The target is HspR from Actinomycetes, a putative transcriptional regulator of a chaperone locus, and the sequence used here may be a single domain of it. The site combines helices and loops near its N-terminus with two short strands and the turn between them.

Target sequence: MSPSDVDPAQGVYGISVAADLVGMDPQSLRAYERRGLLDPARTGGGTRRYSSDDLARLQRIGHLLAAGLNLAGIARVLELETENARLRAALELTQAADVKPPPRPDRPRATD

The binder is an antibody Fv with one heavy and one light variable domain.

Starting design: VH: QITLKESGPTLVKPTQTLTLTCTFSGFSLTPPGLMISWIRQPPGKALEWLASIDVNDAELYNPSLKSRLTVTKDTSKNQVVLTMTNMDPVDTATYYCARSETGYFDYWGQGTLVTVSS VL: DIQMTQSPSSLSTSVGDRVTITCRASQDIDKDLAWYQQKPGKAPKLLIYDATSLQSGVASRFSGSGSGTDFTFTISSLQPEDVATYFCQQYDELPWTFGQGTKLEIK

Predicted complex (target, then binder):
């Protein structure tokens, strides 16, 4: 199984490695979690495990901080981005359901 | 059964480069986040983490030694190699390789004592 | 770098006694702390991870507690085979660092 097959939501990185990969310090990662900006998985022993999705979210938080938002503003932007993605996906399904499908080529002539 | 074993020279002269190989079995270095790490212990002193490497070639180095360290892997041979340049008598220590996922080390090799002397 | 300070540096006690070793981190490390046992000439053996979790195959007389900066390692009833040096280790921030150790002996 190639690395591209790994579930992007699966927590795999410890806090020190995750922080290094995104160029932050661990105390910032914990602060963002306490503010509800990030919800990493935990082991049975309570140690945080960060996923690829978590790393992408941390990078997004970093970009929004650089743009001048405070953490309250970042929380709102992230909520709106999630809702926007959900609404766009729902709209695409509605538009796809309204499109009349073309006639199906159920009997491919080249493969007989 | 998980095992790790260090191999390499036991005596090195000052200024020479040390090369140590960790050969492991009973697991593959394939899950993201799983790491092989190098840790050393000078006689009678505390352990010191040196370097780590994972499946994706994420390389972590102790900043105090970073200019002297290189860690590499050969996944086809289940080996991780540590190179440490410009050895000095203060680098005399037992060198261990160990496995980790979140930063604690659940399996260790037996260690190899490396003596640096003229 | 996070400094890990253990107390005491050495301890001599009797079989069956309760043993307590402490570890203090120079900053908040949450629960990212492990405890190891090391016998002379041997590699360390992981006993406790995530401050309180017992590693598989480790006897239940060993335990850990604490979070933040102050951590405790306990042997509920000392056995002869527990003579060793014990180390704490933090893995909250790179570089990962170890305590100086506590040498445990039977008097």

All structures are computed, and each effect on binding comes from a calculated assessment of the interface rather than from measurement. Numbering runs sequentially along each chain, and binder residues are marked heavy or light. Each step is made on the working design, the best variant so far, and compared with it.

In the starting model, CDR-L3 lies against the helical part of the site. Light W96 and the backbone of light Y91 hydrogen-bond to target S16, light L94 rests on target D20, and light D92 pairs with target R30. Along the strands, light D30 pairs with target R48 and light D50 hydrogen-bonds to target T43 and T47. Heavy P32, M35 and L60 meet target V6, V17 and D20, respectively, while heavy T102 lies against target G14 and R49.

The first step, light D30Q in CDR-L1, leaves predicted affinity about the same. The aspartate's salt bridge to target R48 gives way to glutamine packing against target R30. Either the charge pair is worth little or the new contact offsets its loss, and the starting sequence remains the working design.

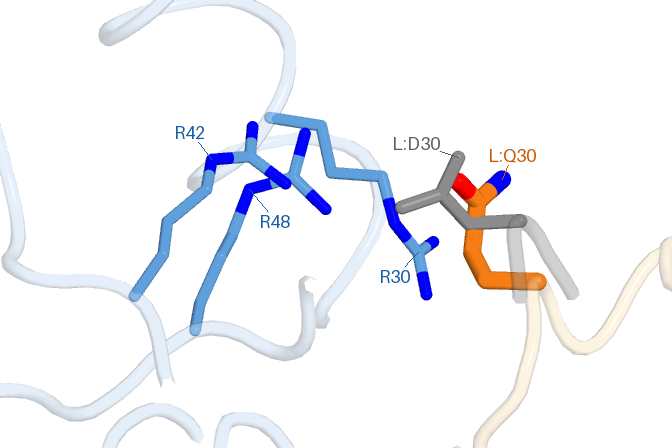
Light D30Q beside target R30, R42 and R48, with the old side chain in gray, the new one in orange and target residues in blue. Each close-up shows one of several predicted models, with close polar atoms joined by dashes; some don't hold up in repeat predictions, and the text doesn't count them.

Light L94A, in CDR-L3, is predicted to weaken binding greatly. Leucine lies against target D20, a surface that alanine's single methyl group probably cannot reach. The variant cannot be placed reliably on the target, so this explanation rests on the old contact alone. Leucine stays.

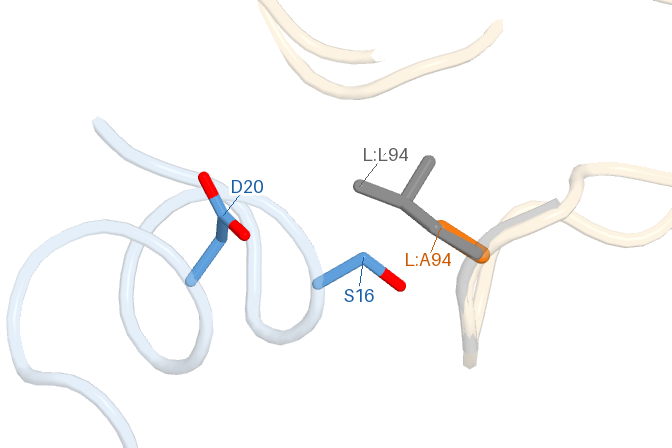
Light L94A with target S16 and D20.

With light D32E in CDR-L1, the modelled interaction gets stronger. Aspartate only grazes target I15, R30 and T47, whereas glutamate packs against I15, and light W96 adds packing on target S16. The extra methylene plausibly supplies the reach to meet the isoleucine while preserving the negative charge. The edit enters the working design.

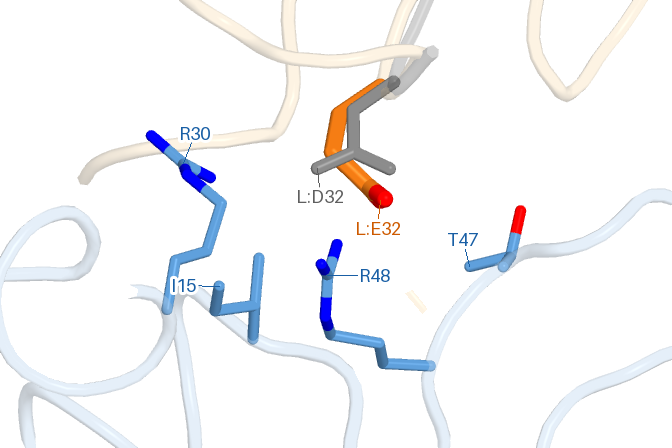
Light D32E with target I15, R30, T47 and R48.

Heavy G33D, heavy T102N and light S53T together make predicted affinity much lower. Beforehand, heavy T102 in CDR-H3 sits against target G14 and R49, while heavy G33 brushes target V12 and Y13 and light S53 brushes target G45. No dependable model of the new complex emerges, so the loss cannot be traced to a particular contact or edit. All three are discarded.

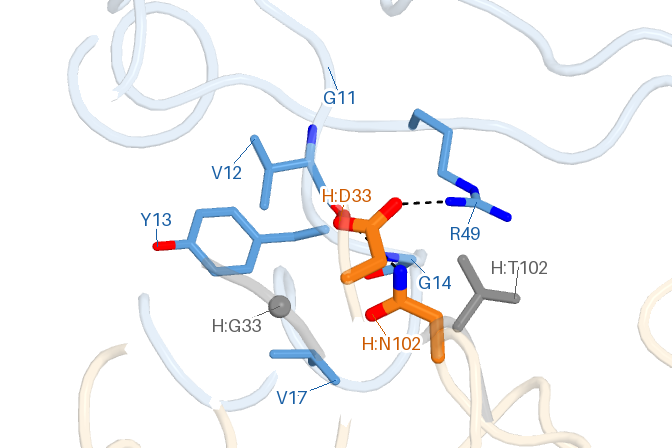
Heavy T102N and heavy G33D with target V12, Y13, G14 and R49.

Light E93S, in CDR-L3, is predicted to strengthen binding. Glutamate packs against target P26, while the smaller serine only skims that proline and target S16, so the contacts do not explain the gain. One possibility is that an already acidic loop benefits from shedding a charge that has no partner. Serine is carried forward.

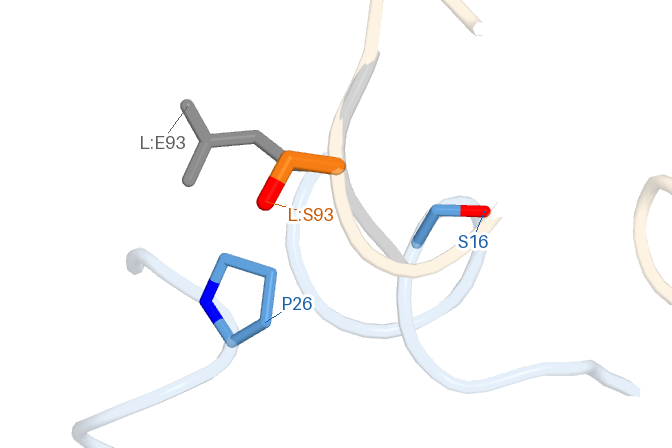
Light E93S with target S16 and P26.

The variant carrying light L94G is predicted to bind far worse. Glycine removes the side chain that meets target D20 and can also loosen the CDR-L3 backbone. As with alanine, the bound arrangement becomes uncertain, which suggests that lost bulk is the shared cause. The working design keeps leucine.

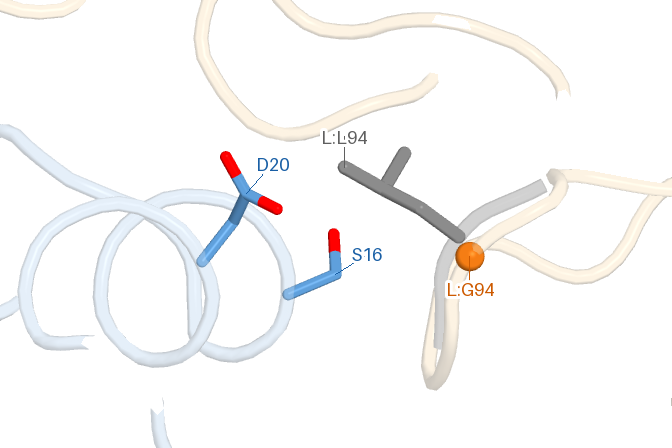
Light L94G with target S16 and D20.

After heavy P32D in CDR-H1, predicted affinity is lower. Proline nestles against target V6 and V12, but aspartate makes only glancing contact with target Q10 and V12. A carboxylate is probably a poor substitute for a nonpolar ring beside two valines. New packing of heavy P31 on target V6 and light L94 on target S16 does not compensate, and proline is retained.

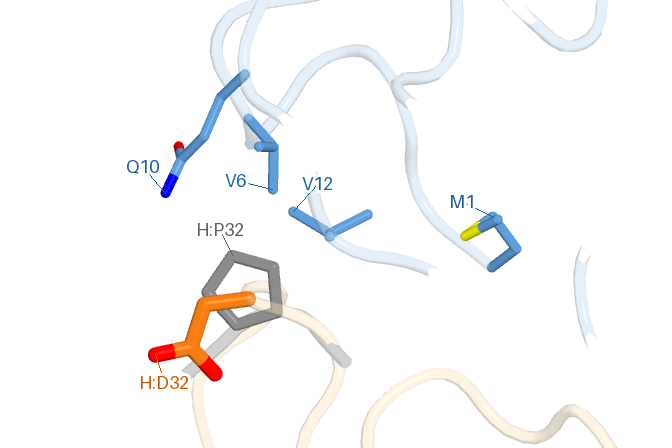
Heavy P32D with target M1, V6, Q10 and V12.

Light E32Y makes the modelled interaction weaker. Glutamate at this stage lies against target I15 and T47; tyrosine keeps the first contact and trades the second for a hydrogen bond to target R48. Light D50 also loses its hydrogen bond to target T43, although some packing is gained elsewhere. The rigid, neutral ring may suit this space less well than a flexible acid, and glutamate stays.

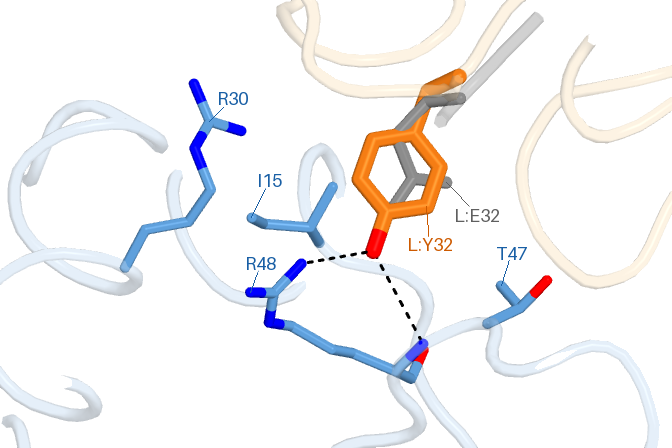
Light E32Y with target I15, R30, T47 and R48.

Heavy L60S, in CDR-H2, is predicted to weaken binding. Leucine touches target V17 and D20 only lightly in the working design, and serine makes no lasting contact at all. Light E32 also loses its packing on target T47, and light D50 its bond to target T43. Even a loosely engaged leucine may therefore help seat the Fv, and it is kept.

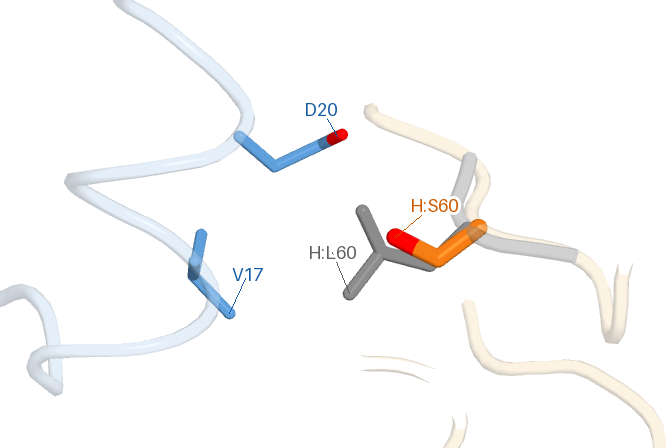
Heavy L60S with target V17 and D20.

With light L94K, predicted affinity is lower. Lysine preserves the packing on target D20 and adds a salt bridge to it, but the cost of drawing charged groups out of water may outweigh their attraction. The loss is smaller than with alanine or glycine, consistent with a position that needs bulk and prefers it nonpolar. The edit is dropped.

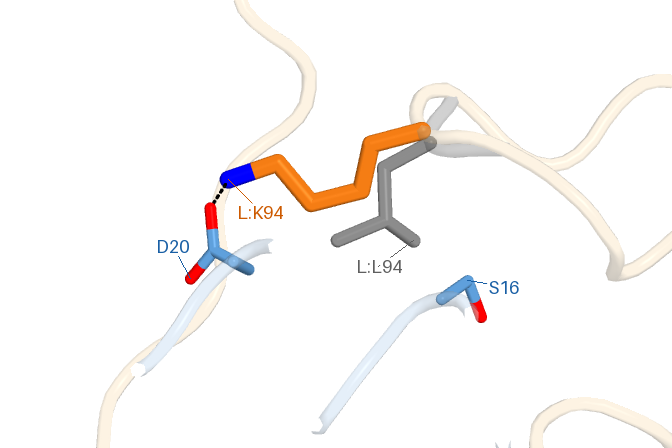
Light L94K with target S16 and D20.

Light D50N, in CDR-L2, leaves the modelled interaction about as strong as before. Aspartate hydrogen-bonds to target T43 and T47 and packs against G45 and T47, whereas asparagine bonds to the backbone of target G45. Other contacts come and go, including a new salt bridge from light E32 to target R48. These exchanges seem to balance, and the working design is unchanged.

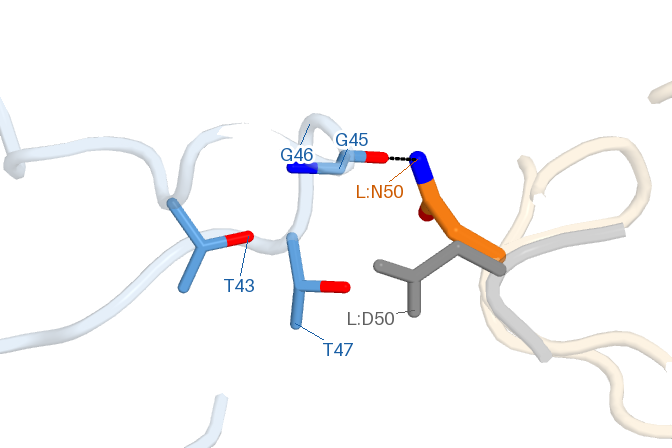
Light D50N with target T43, G45, G46 and T47.

The combination of heavy P32Q, heavy G33V and light K31T is predicted to bind worse. Heavy Q32 gives up the proline's packing on target V6 and V12 for marginal contact with target Q10 and R49. Neither heavy V33 nor light T31 engages the target steadily, and heavy T102 shifts from target R49 to T47. The result agrees with the earlier proline replacement, though no single edit can be blamed, and none is kept.

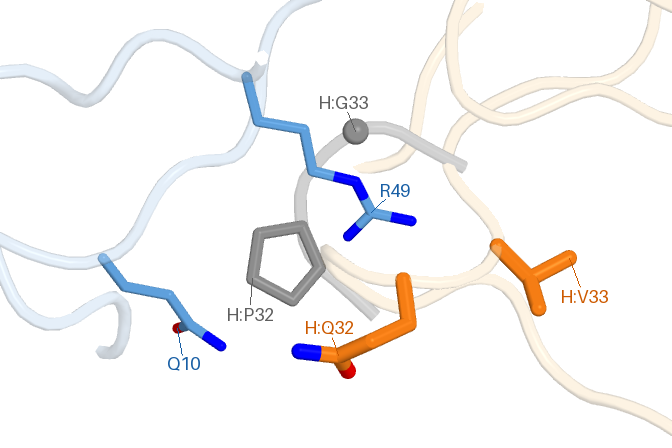
Heavy P32Q and heavy G33V with target Q10 and R49, the old binder superimposed on the new pose.

Light D28Q, in CDR-L1, has no appreciable effect on predicted affinity. Backbone hydrogen bonds linking this position to target Q27 and R30 disappear, and glutamine finds no stable partner. Meanwhile light E32 pairs with target R30 and heavy T30 meets target M1, which may make up the difference. Aspartate remains in the working design.

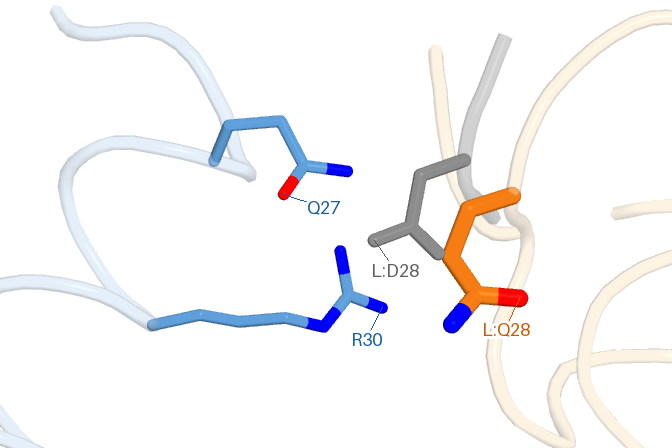
Light D28Q with target Q27 and R30.

When heavy T30M, heavy P32Y and heavy N56F are made together, the modelled interaction gets weaker. Each larger side chain finds more of the target: heavy M30 lies on target M1, heavy Y32 on target V6, Q10 and V12, and heavy F56 on target M1, S2, P3 and V6. Among the shifts elsewhere, heavy M35 leaves target V17, light E32 leaves target T47 and light D50 loses its bond to target T43. Bulk near the target's N-terminus may disturb the wider fit, but the individual effects are unresolved. The set is discarded.

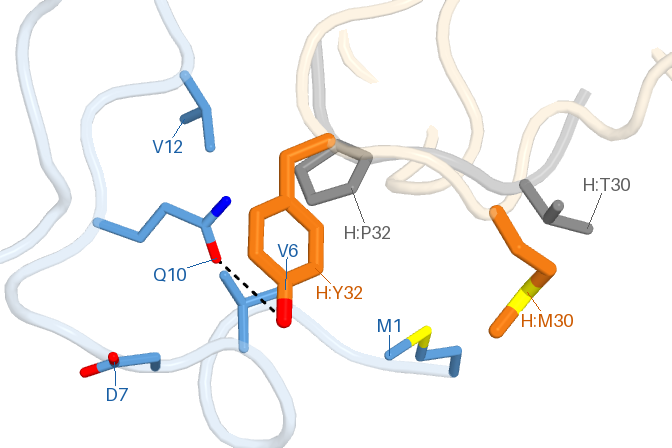
Heavy P32Y and heavy T30M with target M1, V6, Q10 and V12.

The light D50L variant is predicted to bind about equally well. Leucine cannot make the side-chain hydrogen bonds to target T43 and T47, but it packs against target G46 and T47, and light E32 again pairs with target R48. Taken with asparagine, this suggests that the position accepts polar or nonpolar contact with the turn. The edit is not carried forward.

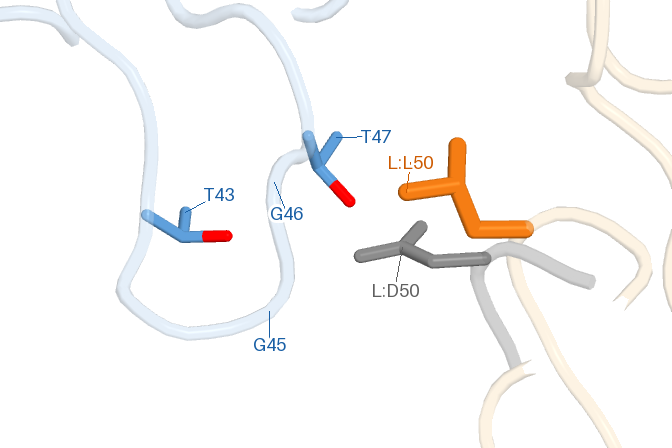
Light D50L with target T43, G45, G46 and T47.

With heavy G33N, heavy D54L and light K31L, predicted affinity is higher. Where glycine hardly reaches target V12, heavy N33 hydrogen-bonds to its backbone and packs against both V12 and Y13. Heavy L54, like the aspartate before it, remains at the margin of target Y13, and it also brushes V17. Light L31 settles on target G46, whereas lysine only skims G45 and T47.

Heavy N56 also gains a hydrogen bond to target Y13, while heavy M35 loses its packing on target V17 and heavy E101 its salt bridge to target R49. An amide suits exposed loop backbone, and glycine lets a nonpolar side chain approach closely, so both ends of the interface may contribute. The gain belongs to the three edits jointly, and all enter the working design.

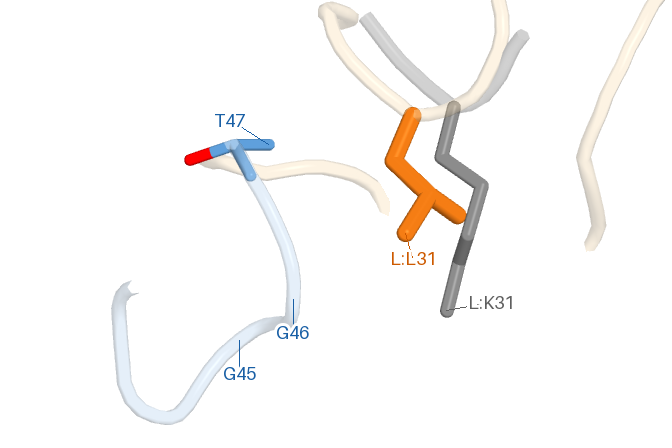
Light K31L with target G45, G46 and T47.

Light W96R, in CDR-L3, is predicted to weaken binding. Arginine keeps a hydrogen bond to target S16 but loses the indole's packing on target S16 and V17. Heavy M35 returns to target V17, while heavy V55 parts from target P3. The broad aromatic surface appears to matter beyond the hydrogen bond, and tryptophan stays.

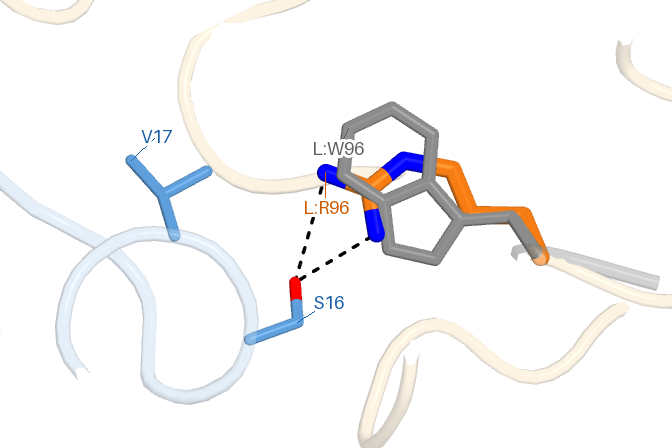
Light W96R with target S16 and V17.

After light L31Q, the modelled interaction gets weaker. Leucine's packing on target G46 is lost and glutamine makes no persistent contact in its place. Nearby, light E32 leaves target T47 and light D50 loses its bond to target T43. This single edit supports a contribution from leucine, which is retained, without showing how much the two accompanying heavy-chain edits add.

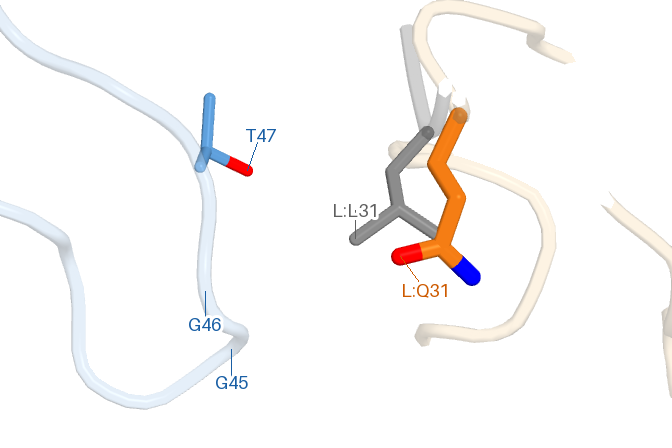
Light L31Q with target G45, G46 and T47.

The best design of the series carries heavy G33N and D54L with light K31L, D32E and E93S. It is predicted to bind far better than the start, and its interface is modelled with confidence.

Final design: VH: QITLKESGPTLVKPTQTLTLTCTFSGFSLTPPNLMISWIRQPPGKALEWLASILVNDAELYNPSLKSRLTVTKDTSKNQVVLTMTNMDPVDTATYYCARSETGYFDYWGQGTLVTVSS VL: DIQMTQSPSSLSTSVGDRVTITCRASQDIDLELAWYQQKPGKAPKLLIYDATSLQSGVASRFSGSGSGTDFTFTISSLQPEDVATYFCQQYDSLPWTFGQGTKLEIK

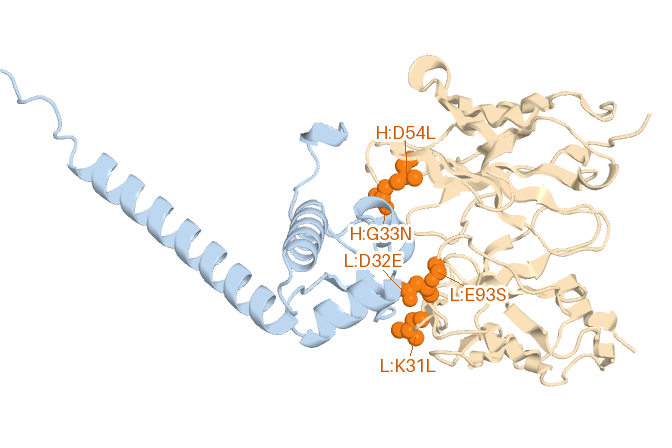
The final complex, with the target in pale blue, the binder in pale orange and side chains that differ from the start as orange spheres.

The predictions favor a binder that covers the helix bearing target S16, V17 and D20 with large, mostly nonpolar side chains: leucine at light 94, tryptophan at light 96 and leucine at heavy 60. They prefer glutamate at light 32 to reach target I15, leucine at light 31 against target G46, and serine over glutamate at light 93. Toward target V6, V12 and Y13 they favor proline at heavy 32, along with asparagine at heavy 33 and leucine at heavy 54, although those two are supported only as part of a group. Light Y91, light D92 and heavy T102 hold the same contacts in the starting and final models, but none is varied alone. Light 28, 30 and 50 tolerate the replacements tried.

The edits to avoid, on these predictions, are those that shrink light 94 or heavy 60, put charged or polar groups in place of the packing at light 94, light 96, light 31 or heavy 32, or place tyrosine at light 32. Adding several bulky residues at once near the target's N-terminus is also disfavored. An extra salt bridge, hydrogen bond or patch of contact does not by itself raise predicted affinity at this site.